# Mutating a minibinder against a Streptomyces carrier domain

The target is a carrier domain-containing protein from Streptomyces.

Target sequence: MTAPTTAPGDLTDAVLDIVRGKFEAPQDSTATTPYEDMEFDSLVLLELAVHLSKVYGVEIGDDEILEASNVAETARLLSAKGARLAR

Starting binder: SSRRERQERYARSPGGIEGLIERAVRRIAAADDEDLQRRMLIKFLTEYDLTEKQYDRLIELIREEGEKSGSGHAMLVRVAEEMKKRNLAANQ

Predicted starting complex, target first:
């Protein structure tokens, strides 16, 4: 295996920035704050799934994000699917 | 604790189902592209069993958003009308 260009922790911060910014999660949210504590409903999660799929060039569904529950687990799933940090 | 907090916020939702419909339409109308809008609308209409009056209200709000933005939202109106027909018939 070639050395990964990104680590899960690196994607975690990037995804957290997206969730705090574009998706307006509370600013005190962390990578382990459950999405339900951010008041994310099913429409927000679907929007997030589509956005992350576009940003990282992978397919991640809203059902997978719901199961992941938080940013840290979402980032791990993205990394497992081949996602890399954008320069 | 996060589930408890979510339930408290849900119980405080302004406007009940009418408010929920208004907020859903605004978010759907603001989505980045038509395919996402369609998917979000279908997901909302799958998750909530709307009455005929509530469907008509949702469609009215979709049209109002289209008039404000100039986009028209004809696709969303068609989807909502198709779902209205299917879901109300299925409840019979």
């Amino acid at each position: 295996m070639t050395a990964p260009t990104t680590a899960p922790g690196d994607l975690t911060d990037a995804v957290l920035d997206i969730v705090r910014g574009k998706f307006e999660a509370p600013q005190d949210s962390t990578a382990t704050t459950p999405y339900e504590d951010m008041e994310f409903d099913s429409l927000v999660l679907l929007e997030l799934a589509v956005h992350l799929s576009k940003v990282y060039g992978v397919e991640i569904g809203d059902d997978e994000i719901l199961e992941a529950s938080n940013v840290a687990e979402t980032a791990r799933l993205l990394s497992a699917k081949g996602a890399r940090l954008a320069r | 604790s996060s589930r408890r907090e979510r339930q408290e916020r849900y119980a405080r939702s302004p406007g009940g189902i009418e408010g929920l419909i208004e907020r859903a339409v605004r978010r759907i109308a603001a989505a980045d592209d038509e395919d996402l809008q369609r998917r979000m609308l279908i997901k909302f209409l799958t998750e909530y069993d709307l009455t005929e009056k509530q469907y008509d209200r949702l469609i009215e709000l979709i049209r109002e958003e289209g008039e404000k933005s100039g986009s028209g939202h004809a696709m969303l109106v068609r989807v909502a009308e198709e779902m209205k027909k299917r879901n109300l018939a299925a409840n019979q």

All structures and changes in binding described here are computed predictions, not measurements.

## Trial 1

Binder Phe44 rests against target Leu43, which binder Ala24 just grazes, while binder Ser2 has no steady contact. What does p.Ser2Asp/p.Ala24Ile/p.Phe44Ser do?

Prediction: The variant is far inferior by the score and cannot be placed reliably on the target. Serine may leave target Leu43 exposed, or isoleucine may crowd it. The starting design remains the incumbent, the best so far.

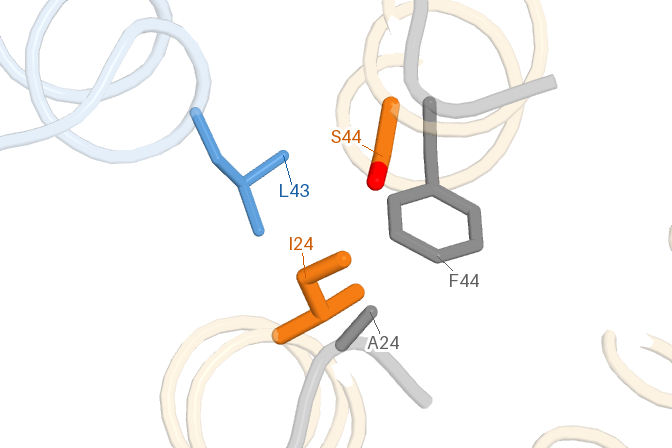
Binder p.Phe44Ser/p.Ala24Ile beside target Leu43, with old side chains gray, new ones orange and target residues blue. Each close-up shows one of several predicted models, with close polar atoms joined by dashes; the discussion ignores those that don't recur across predictions.

## Trial 2

Binder Asp32 and Lys43 form salt bridges with target Lys22 and Asp62, respectively. Binder Arg39 and Lys43 lie against target Leu46, the lysine also meeting target Ser42. How does p.Asp32Glu/p.Arg39Met/p.Lys43Tyr fare?

Prediction: Predicted affinity decreases sharply, and no dependable complex emerges. Removing two positive charges probably suits this acidic surface poorly.

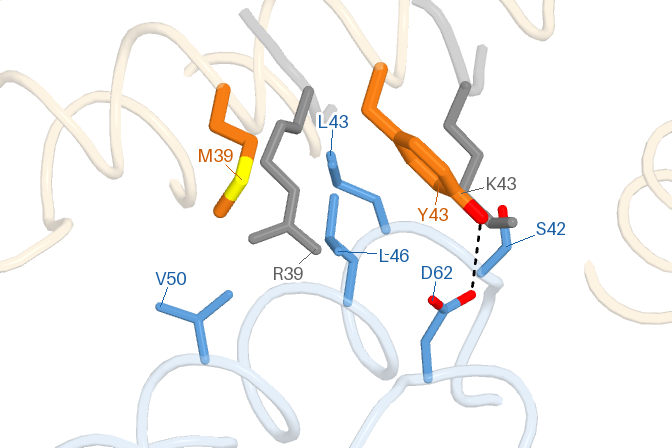
Binder p.Lys43Tyr/p.Arg39Met with target Ser42, Leu43, Leu46, Val50 and Asp62.

## Trial 3

Binder Asp33 pairs with target Lys54, binder Phe44 covers target Leu43, and binder Glu5 has no regular partner. What follows from p.Glu5Lys/p.Asp33Val/p.Phe44Met?

Prediction: By the score this design is far inferior, and its placement is uncertain. Valine cannot keep the salt bridge, and flexible methionine may be a poor substitute for a flat ring.

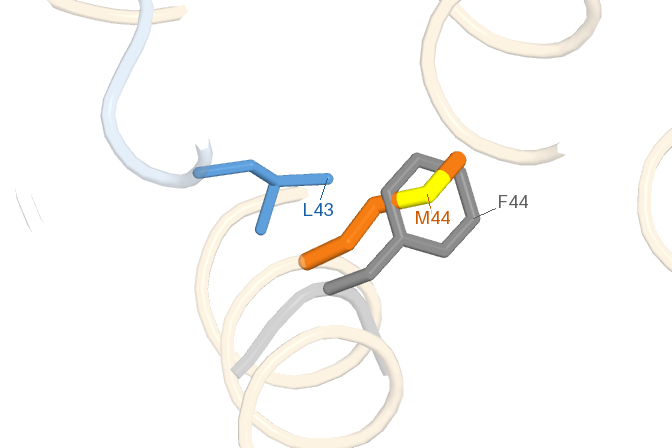
Binder p.Phe44Met beside target Leu43.

## Trial 4

Neither binder Ser13, in helix 1, nor binder Glu65, in helix 4, touches the target consistently. What is the effect of p.Ser13Ile/p.Glu65Tyr?

Prediction: Predicted affinity increases, and both mutations pass into the new incumbent. Neither new residue makes a steady contact, so the contacts do not explain the gain. An effect on the binder's own fold is possible.

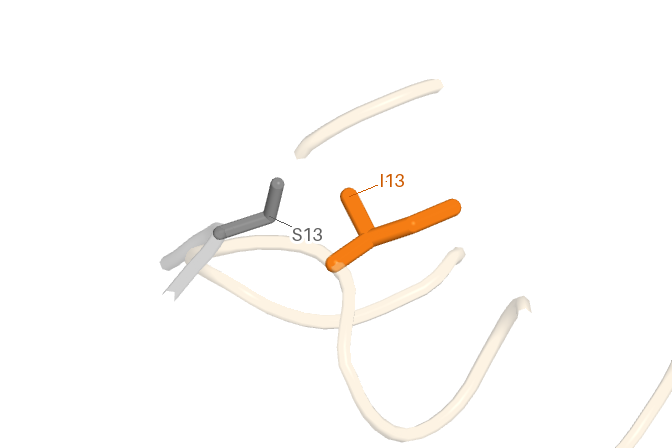
Binder p.Ser13Ile, with the old binder laid onto the new pose and no target residue near enough to draw.

## Trial 5

Binder Ala24 brushes target Leu43, and binder Leu36 sits against target Glu47 and Val50. Binder Lys43 meets target Ser42, Leu46 and Asp62. What happens with p.Ala24Met/p.Leu36Met/p.Lys43Gly?

Prediction: A large decrease in predicted affinity follows, with no trustworthy binding geometry. Glycine gives up the lysine's packing and salt bridge and may loosen helix 3, though either methionine could contribute.

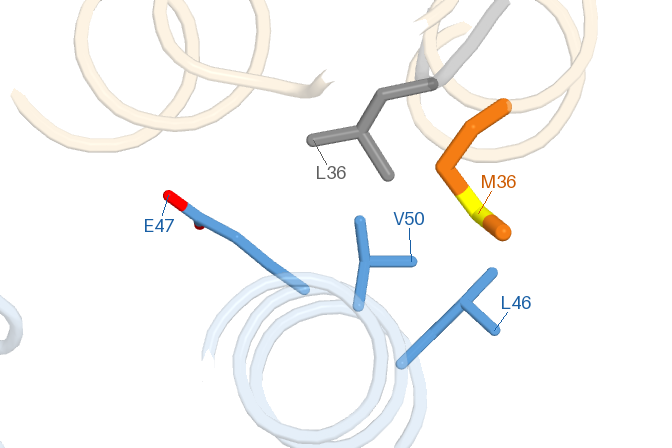
Binder p.Leu36Met with target Leu46, Glu47 and Val50.

## Trial 6

Binder Ala31, in a loop, just reaches target Glu47. Binder Arg39 leans on target Leu46, and the binder's own Glu47 hydrogen-bonds to target Ser42. How does p.Ala31Lys/p.Arg39Met/p.Glu47Asn compare?

Prediction: It is inferior to the incumbent by the score. Binder Lys31 gains packing and a salt bridge with target Glu47, and binder Asn47 keeps the hydrogen bond. However, binder Met39 only skims target Leu46 and Val50, and binder Asp32 loses target Lys22. These losses may outweigh the new pairing.

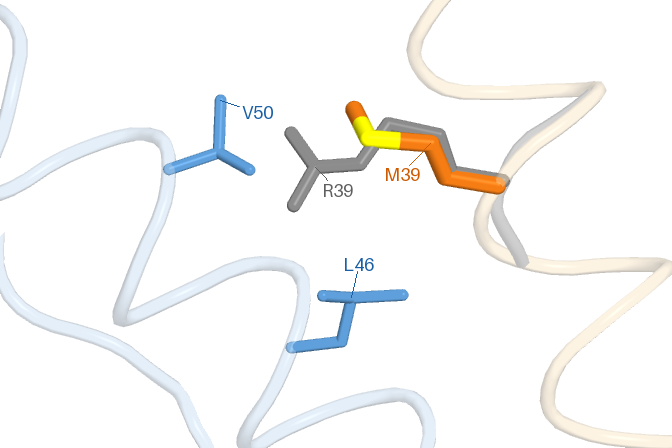
Binder p.Arg39Met beside target Leu46 and Val50.

## Trial 7

Binder Tyr10, in helix 1, and Lys85, in helix 5, lack steady target contacts. What does p.Tyr10Phe/p.Lys85Ala bring?

Prediction: Predicted affinity decreases. Neither replacement engages the target, so the contacts offer no explanation, and the two effects cannot be separated.

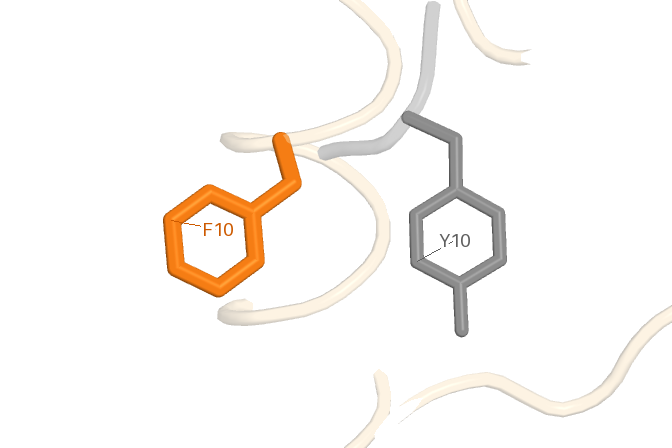
Binder p.Tyr10Phe, with the old binder laid onto the new pose and no target residue in drawing range.

## Trial 8

Binder Asp32 pairs with target Lys22 but lies near the like charge of target Glu47. Binder Leu36 contacts that glutamate and target Val50. What comes of p.Asp32Trp/p.Leu36Trp?

Prediction: The result is far inferior by the score, with no reliable bound arrangement. Any relief of repulsion is probably outweighed by losing the salt bridge or by having to fit two bulky rings.

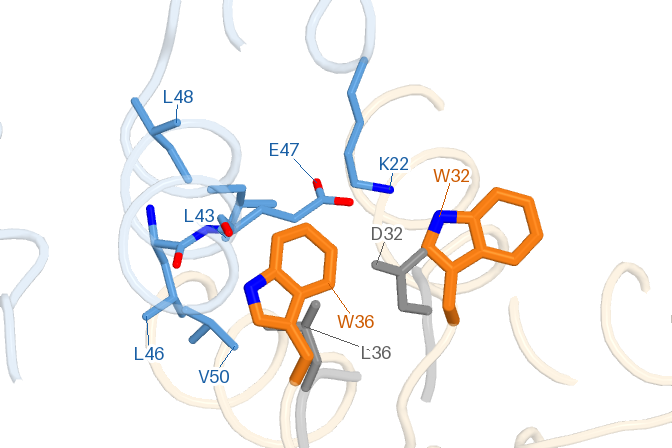
Binder p.Leu36Trp/p.Asp32Trp laid onto the earlier pose, with target Lys22, Leu43, Leu46, Glu47, Leu48 and Val50.

## Trial 9

Binder Ile28 presses on target Leu43, and binder Leu36 on target Glu47 and Val50. How does the design respond to p.Ile28Met/p.Leu36Ile?

Prediction: Its predicted affinity decreases greatly, and the complex becomes uncertain. Both positions stay hydrophobic, which suggests that shape matters at one or both. Isoleucine branches closer to the backbone than leucine and fills space differently.

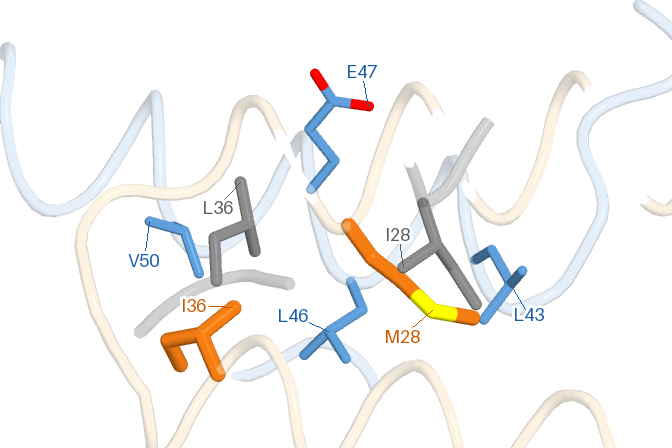
Binder p.Leu36Ile/p.Ile28Met with target Leu43, Leu46, Glu47 and Val50.

## Trial 10

Binder Arg27 lies along target Val44 and forms a salt bridge with target Glu47. Binder Leu36 touches that glutamate and target Val50. Where does p.Arg27Phe/p.Leu36Arg rank?

Prediction: It is far inferior by the score and has no dependable placement. Phenylalanine cannot pair with the glutamate, and the new arginine may put a charge against nonpolar target Val50.

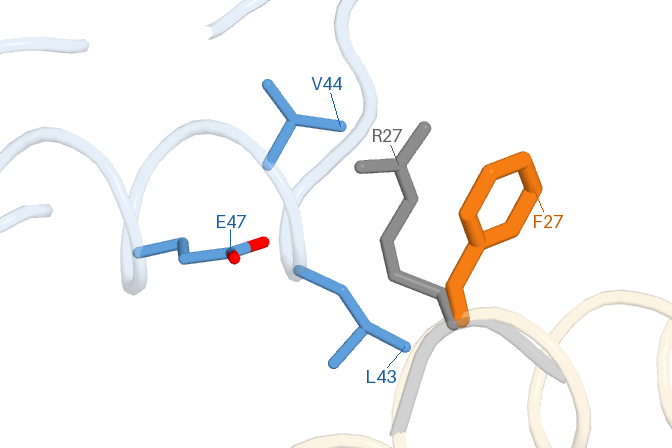
Binder p.Arg27Phe laid onto the earlier pose, with target Leu43, Val44 and Glu47.

## Trial 11

Along helix 3, binder Leu36 meets target Glu47 and Val50, binder Phe44 meets target Leu43, and binder Glu47 hydrogen-bonds to target Ser42. What does p.Leu36Val/p.Phe44Leu/p.Glu47Asp do?

Prediction: Predicted affinity decreases steeply, leaving the binding mode unresolved. Each replacement keeps its general character but is smaller, so the side chains may fall short of their partners.

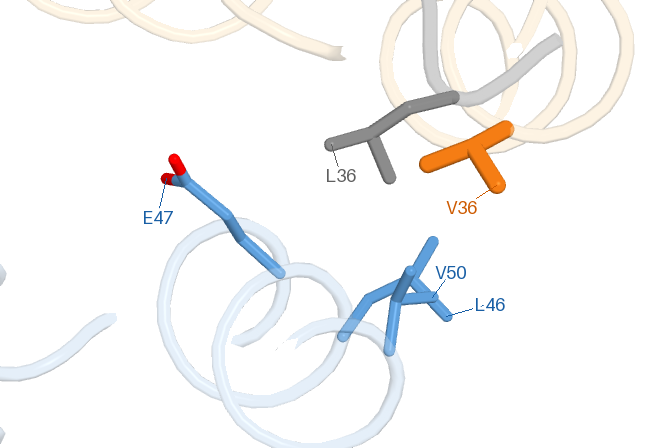
Binder p.Leu36Val with target Leu46, Glu47 and Val50.

## Trial 12

Binder Met40 spans target Leu43 and Leu46, binder Ala24 grazes the first of these, and binder Glu47 hydrogen-bonds to target Ser42. What results from p.Ala24Gln/p.Met40Ala/p.Glu47Pro?

Prediction: This variant is far inferior by the score, and no convincing complex forms. Alanine probably leaves a hydrophobic gap, while proline may distort helix 3.

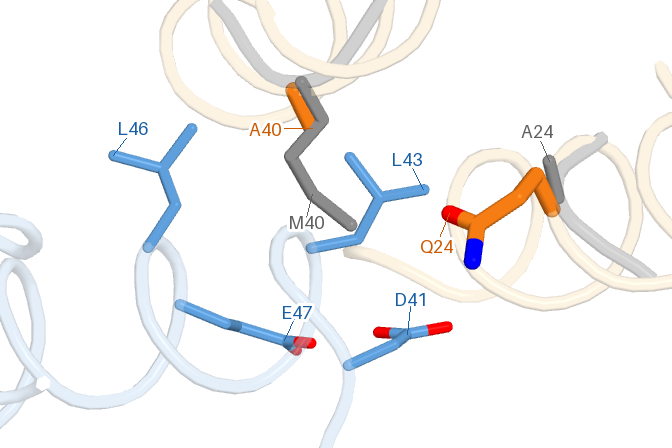
Binder p.Met40Ala/p.Ala24Gln laid onto the earlier pose, with target Asp41, Leu43, Leu46 and Glu47.

## Trial 13

With binder Met40 covering target Leu43 and Leu46, and binder Glu47 bonded to target Ser42, how does p.Met40Gly/p.Glu47Ser fare?

Prediction: There is a large decrease in predicted affinity, and the binder's position is uncertain. Glycine offers the leucines no side chain, and serine may be too short for the hydrogen bond.

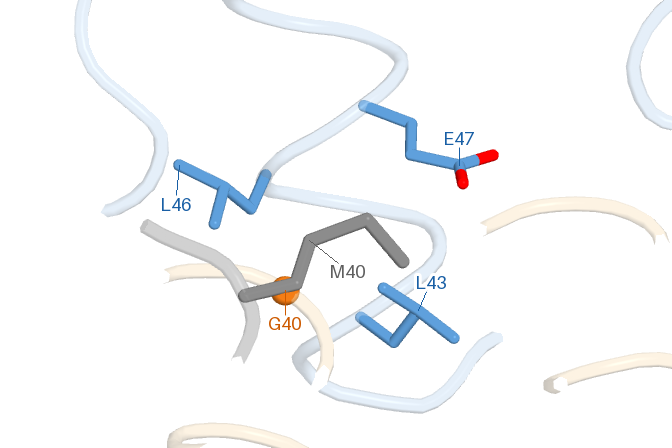
Binder p.Met40Gly with target Leu43, Leu46 and Glu47.

## Trial 14

Binder Ile28 and Met40 share target Leu43. Binder Met40 and Lys43 share target Leu46, and the lysine also reaches target Ser42 and Asp62. What follows from p.Ile28Glu/p.Met40Val/p.Lys43Met?

Prediction: By the score it is far inferior, without a reliable model of the complex. Plausible causes are a charge beside target Leu43, valine's short reach and the missing salt bridge.

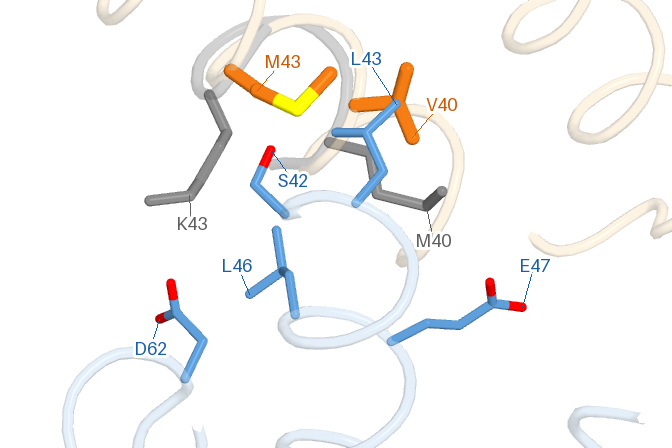
Binder p.Lys43Met/p.Met40Val laid onto the earlier pose, with target Ser42, Leu43, Leu46, Glu47 and Asp62.

## Trial 15

Binder Ala31 lightly contacts target Glu47, while binder Glu47 hydrogen-bonds to target Ser42. What is the effect of p.Ala31Lys/p.Glu47Ser?

Prediction: Predicted affinity decreases sharply. As in trial 6, binder Lys31 packs and pairs with target Glu47 while binder Asp32 loses target Lys22. Binder Ser47, however, only brushes target Ser42. The milder loss with asparagine suggests that the hydrogen bond matters, although trial 6 also changed binder Arg39.

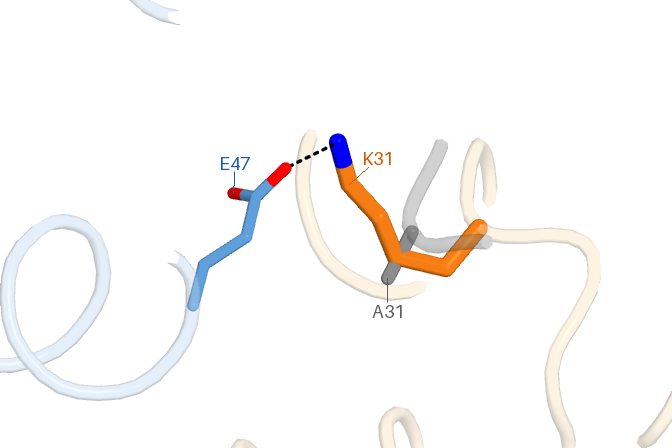
Binder p.Ala31Lys beside target Glu47.

## Trial 16

Binder Ala24 skims target Leu43, binder Arg39 rests on target Leu46, and binder Met40 touches both. How does p.Ala24Leu/p.Arg39Leu/p.Met40Ile compare?

Prediction: It proves far inferior by the score, with no well-defined bound position. Hydrophobicity alone seems insufficient here, and branched side chains may fit badly where small or flexible ones sat.

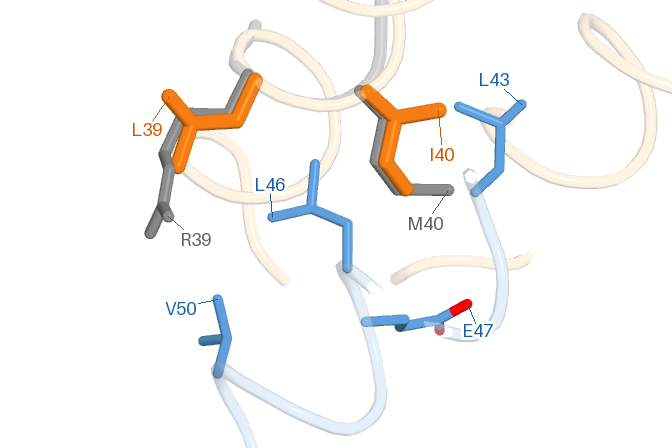
Binder p.Met40Ile/p.Arg39Leu laid onto the earlier pose, with target Leu43, Leu46, Glu47 and Val50.

## Trial 17

Binder Ala31 grazes target Glu47, binder Met40 covers target Leu43 and Leu46, and binder Lys43 engages target Ser42, Leu46 and Asp62. What happens with p.Ala31Lys/p.Met40Trp/p.Lys43His?

Prediction: Predicted affinity decreases greatly, and the new contacts cannot be assigned. Tryptophan may overfill the space by the leucines, and histidine, shorter and mostly neutral, is unlikely to keep the salt bridge.

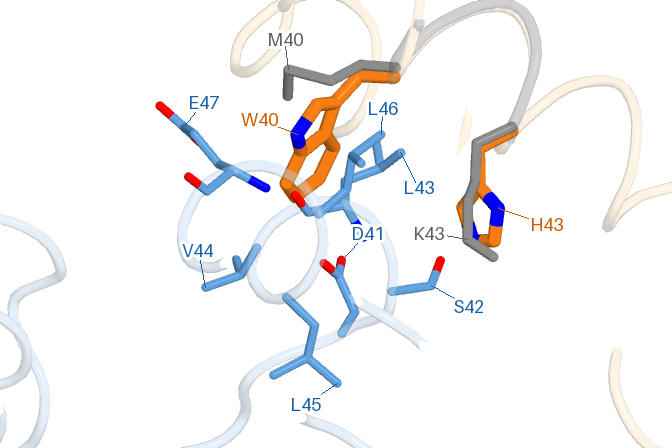
Binder p.Met40Trp/p.Lys43His laid onto the earlier pose, with target residues Asp41 through Glu47.

## Trial 18

Binder Gly16, in a loop, Glu64, in helix 4, and Arg78, in helix 5, have no lasting target contacts. What does p.Gly16Thr/p.Glu64Lys/p.Arg78Ser bring?

Prediction: The variant is inferior by the score, so the trial 4 design stays the incumbent. The replacements also lack target partners, leaving the loss unexplained by contacts. Loop strain or altered charge pairing within the binder might contribute.

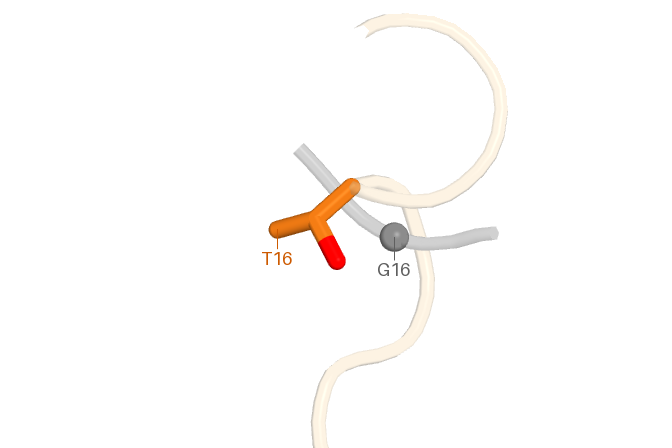
Binder p.Gly16Thr, with no target residue close enough to draw.

## Trial 19

Binder Tyr10 and Pro14, in helix 1, make no steady target contact, and binder Ala31 just reaches target Glu47. What comes of p.Tyr10Phe/p.Pro14Ala/p.Ala31Val?

Prediction: Predicted affinity increases, and this variant becomes the incumbent. Binder Phe10 nestles against target Glu36, Glu39, Phe40 and Asp41. Binder Ser1 gains a hydrogen bond to target Glu36, and binder Arg6 settles against target Glu36 and Leu66. Binder Val31 still only grazes target Glu47, and binder Asp32 loses target Lys22.

Removing proline may let helix 1 lie against the target. Since p.Tyr10Phe made no steady contact in trial 7, its packing seems to depend on the accompanying mutations, and no single one can take the credit.

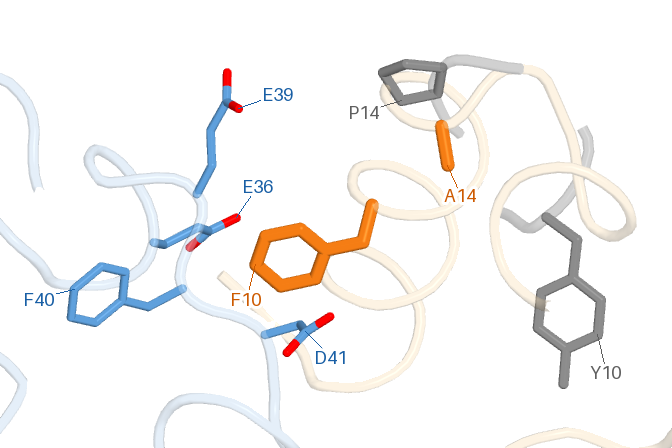
Binder p.Tyr10Phe/p.Pro14Ala, with the old binder laid onto the new pose, beside target Glu36, Glu39, Phe40 and Asp41.

## What this target wants from a binder

The best design overall comes from trial 19 and carries p.Tyr10Phe/p.Ser13Ile/p.Pro14Ala/p.Ala31Val/p.Glu65Tyr. It is far superior to the start by the score, and its interface is predicted with confidence.

Final binder: SSRRERQERFARIAGGIEGLIERAVRRIAAVDDEDLQRRMLIKFLTEYDLTEKQYDRLIELIREYGEKSGSGHAMLVRVAEEMKKRNLAANQ

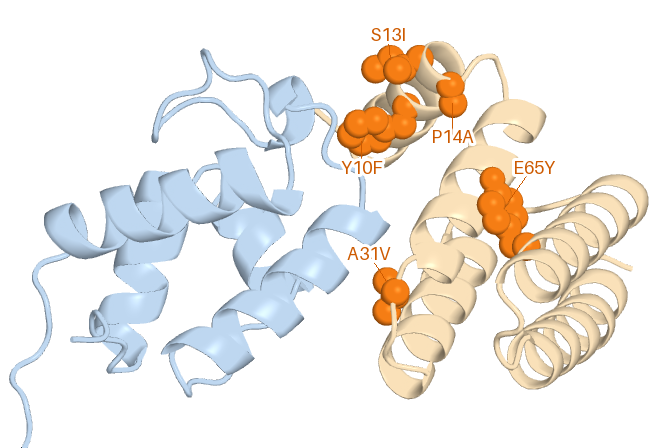
The whole final complex, with the target pale blue, the binder pale orange and side chains that differ from the start as orange spheres.

The predictions favor keeping the hydrophobic center on helices 2 and 3: binder Ile28, Met40 and Phe44 around target Leu43, and binder Leu36 against target Leu46 and Val50. Around it they favor long, basic side chains. Binder Arg27 and Lys43 both pack and form salt bridges, pairing with target Glu47 and Asp62 respectively, while binder Arg39 helps cover target Leu46. Binder position 47 appears to need a polar side chain that can hydrogen-bond to target Ser42.

They also favor a second contact area at the target's acidic stretch from Glu36 to Asp41. Binder Phe10 supplies an aromatic ring there, supported by Ser1 and Arg6. In the final model, binder Ile13 rests on target Glu39, binder Arg23 hydrogen-bonds to that residue's backbone, and binder Arg9 pairs with target Glu36 and Asp37. The salt bridge to target Lys22 appears dispensable.

The predictions disfavor shrinking, enlarging, reshaping or charging the central hydrophobic residues, and removing the basic ones around them. Because every trial combined mutations, these lessons are firmer for groups of positions than for any single residue.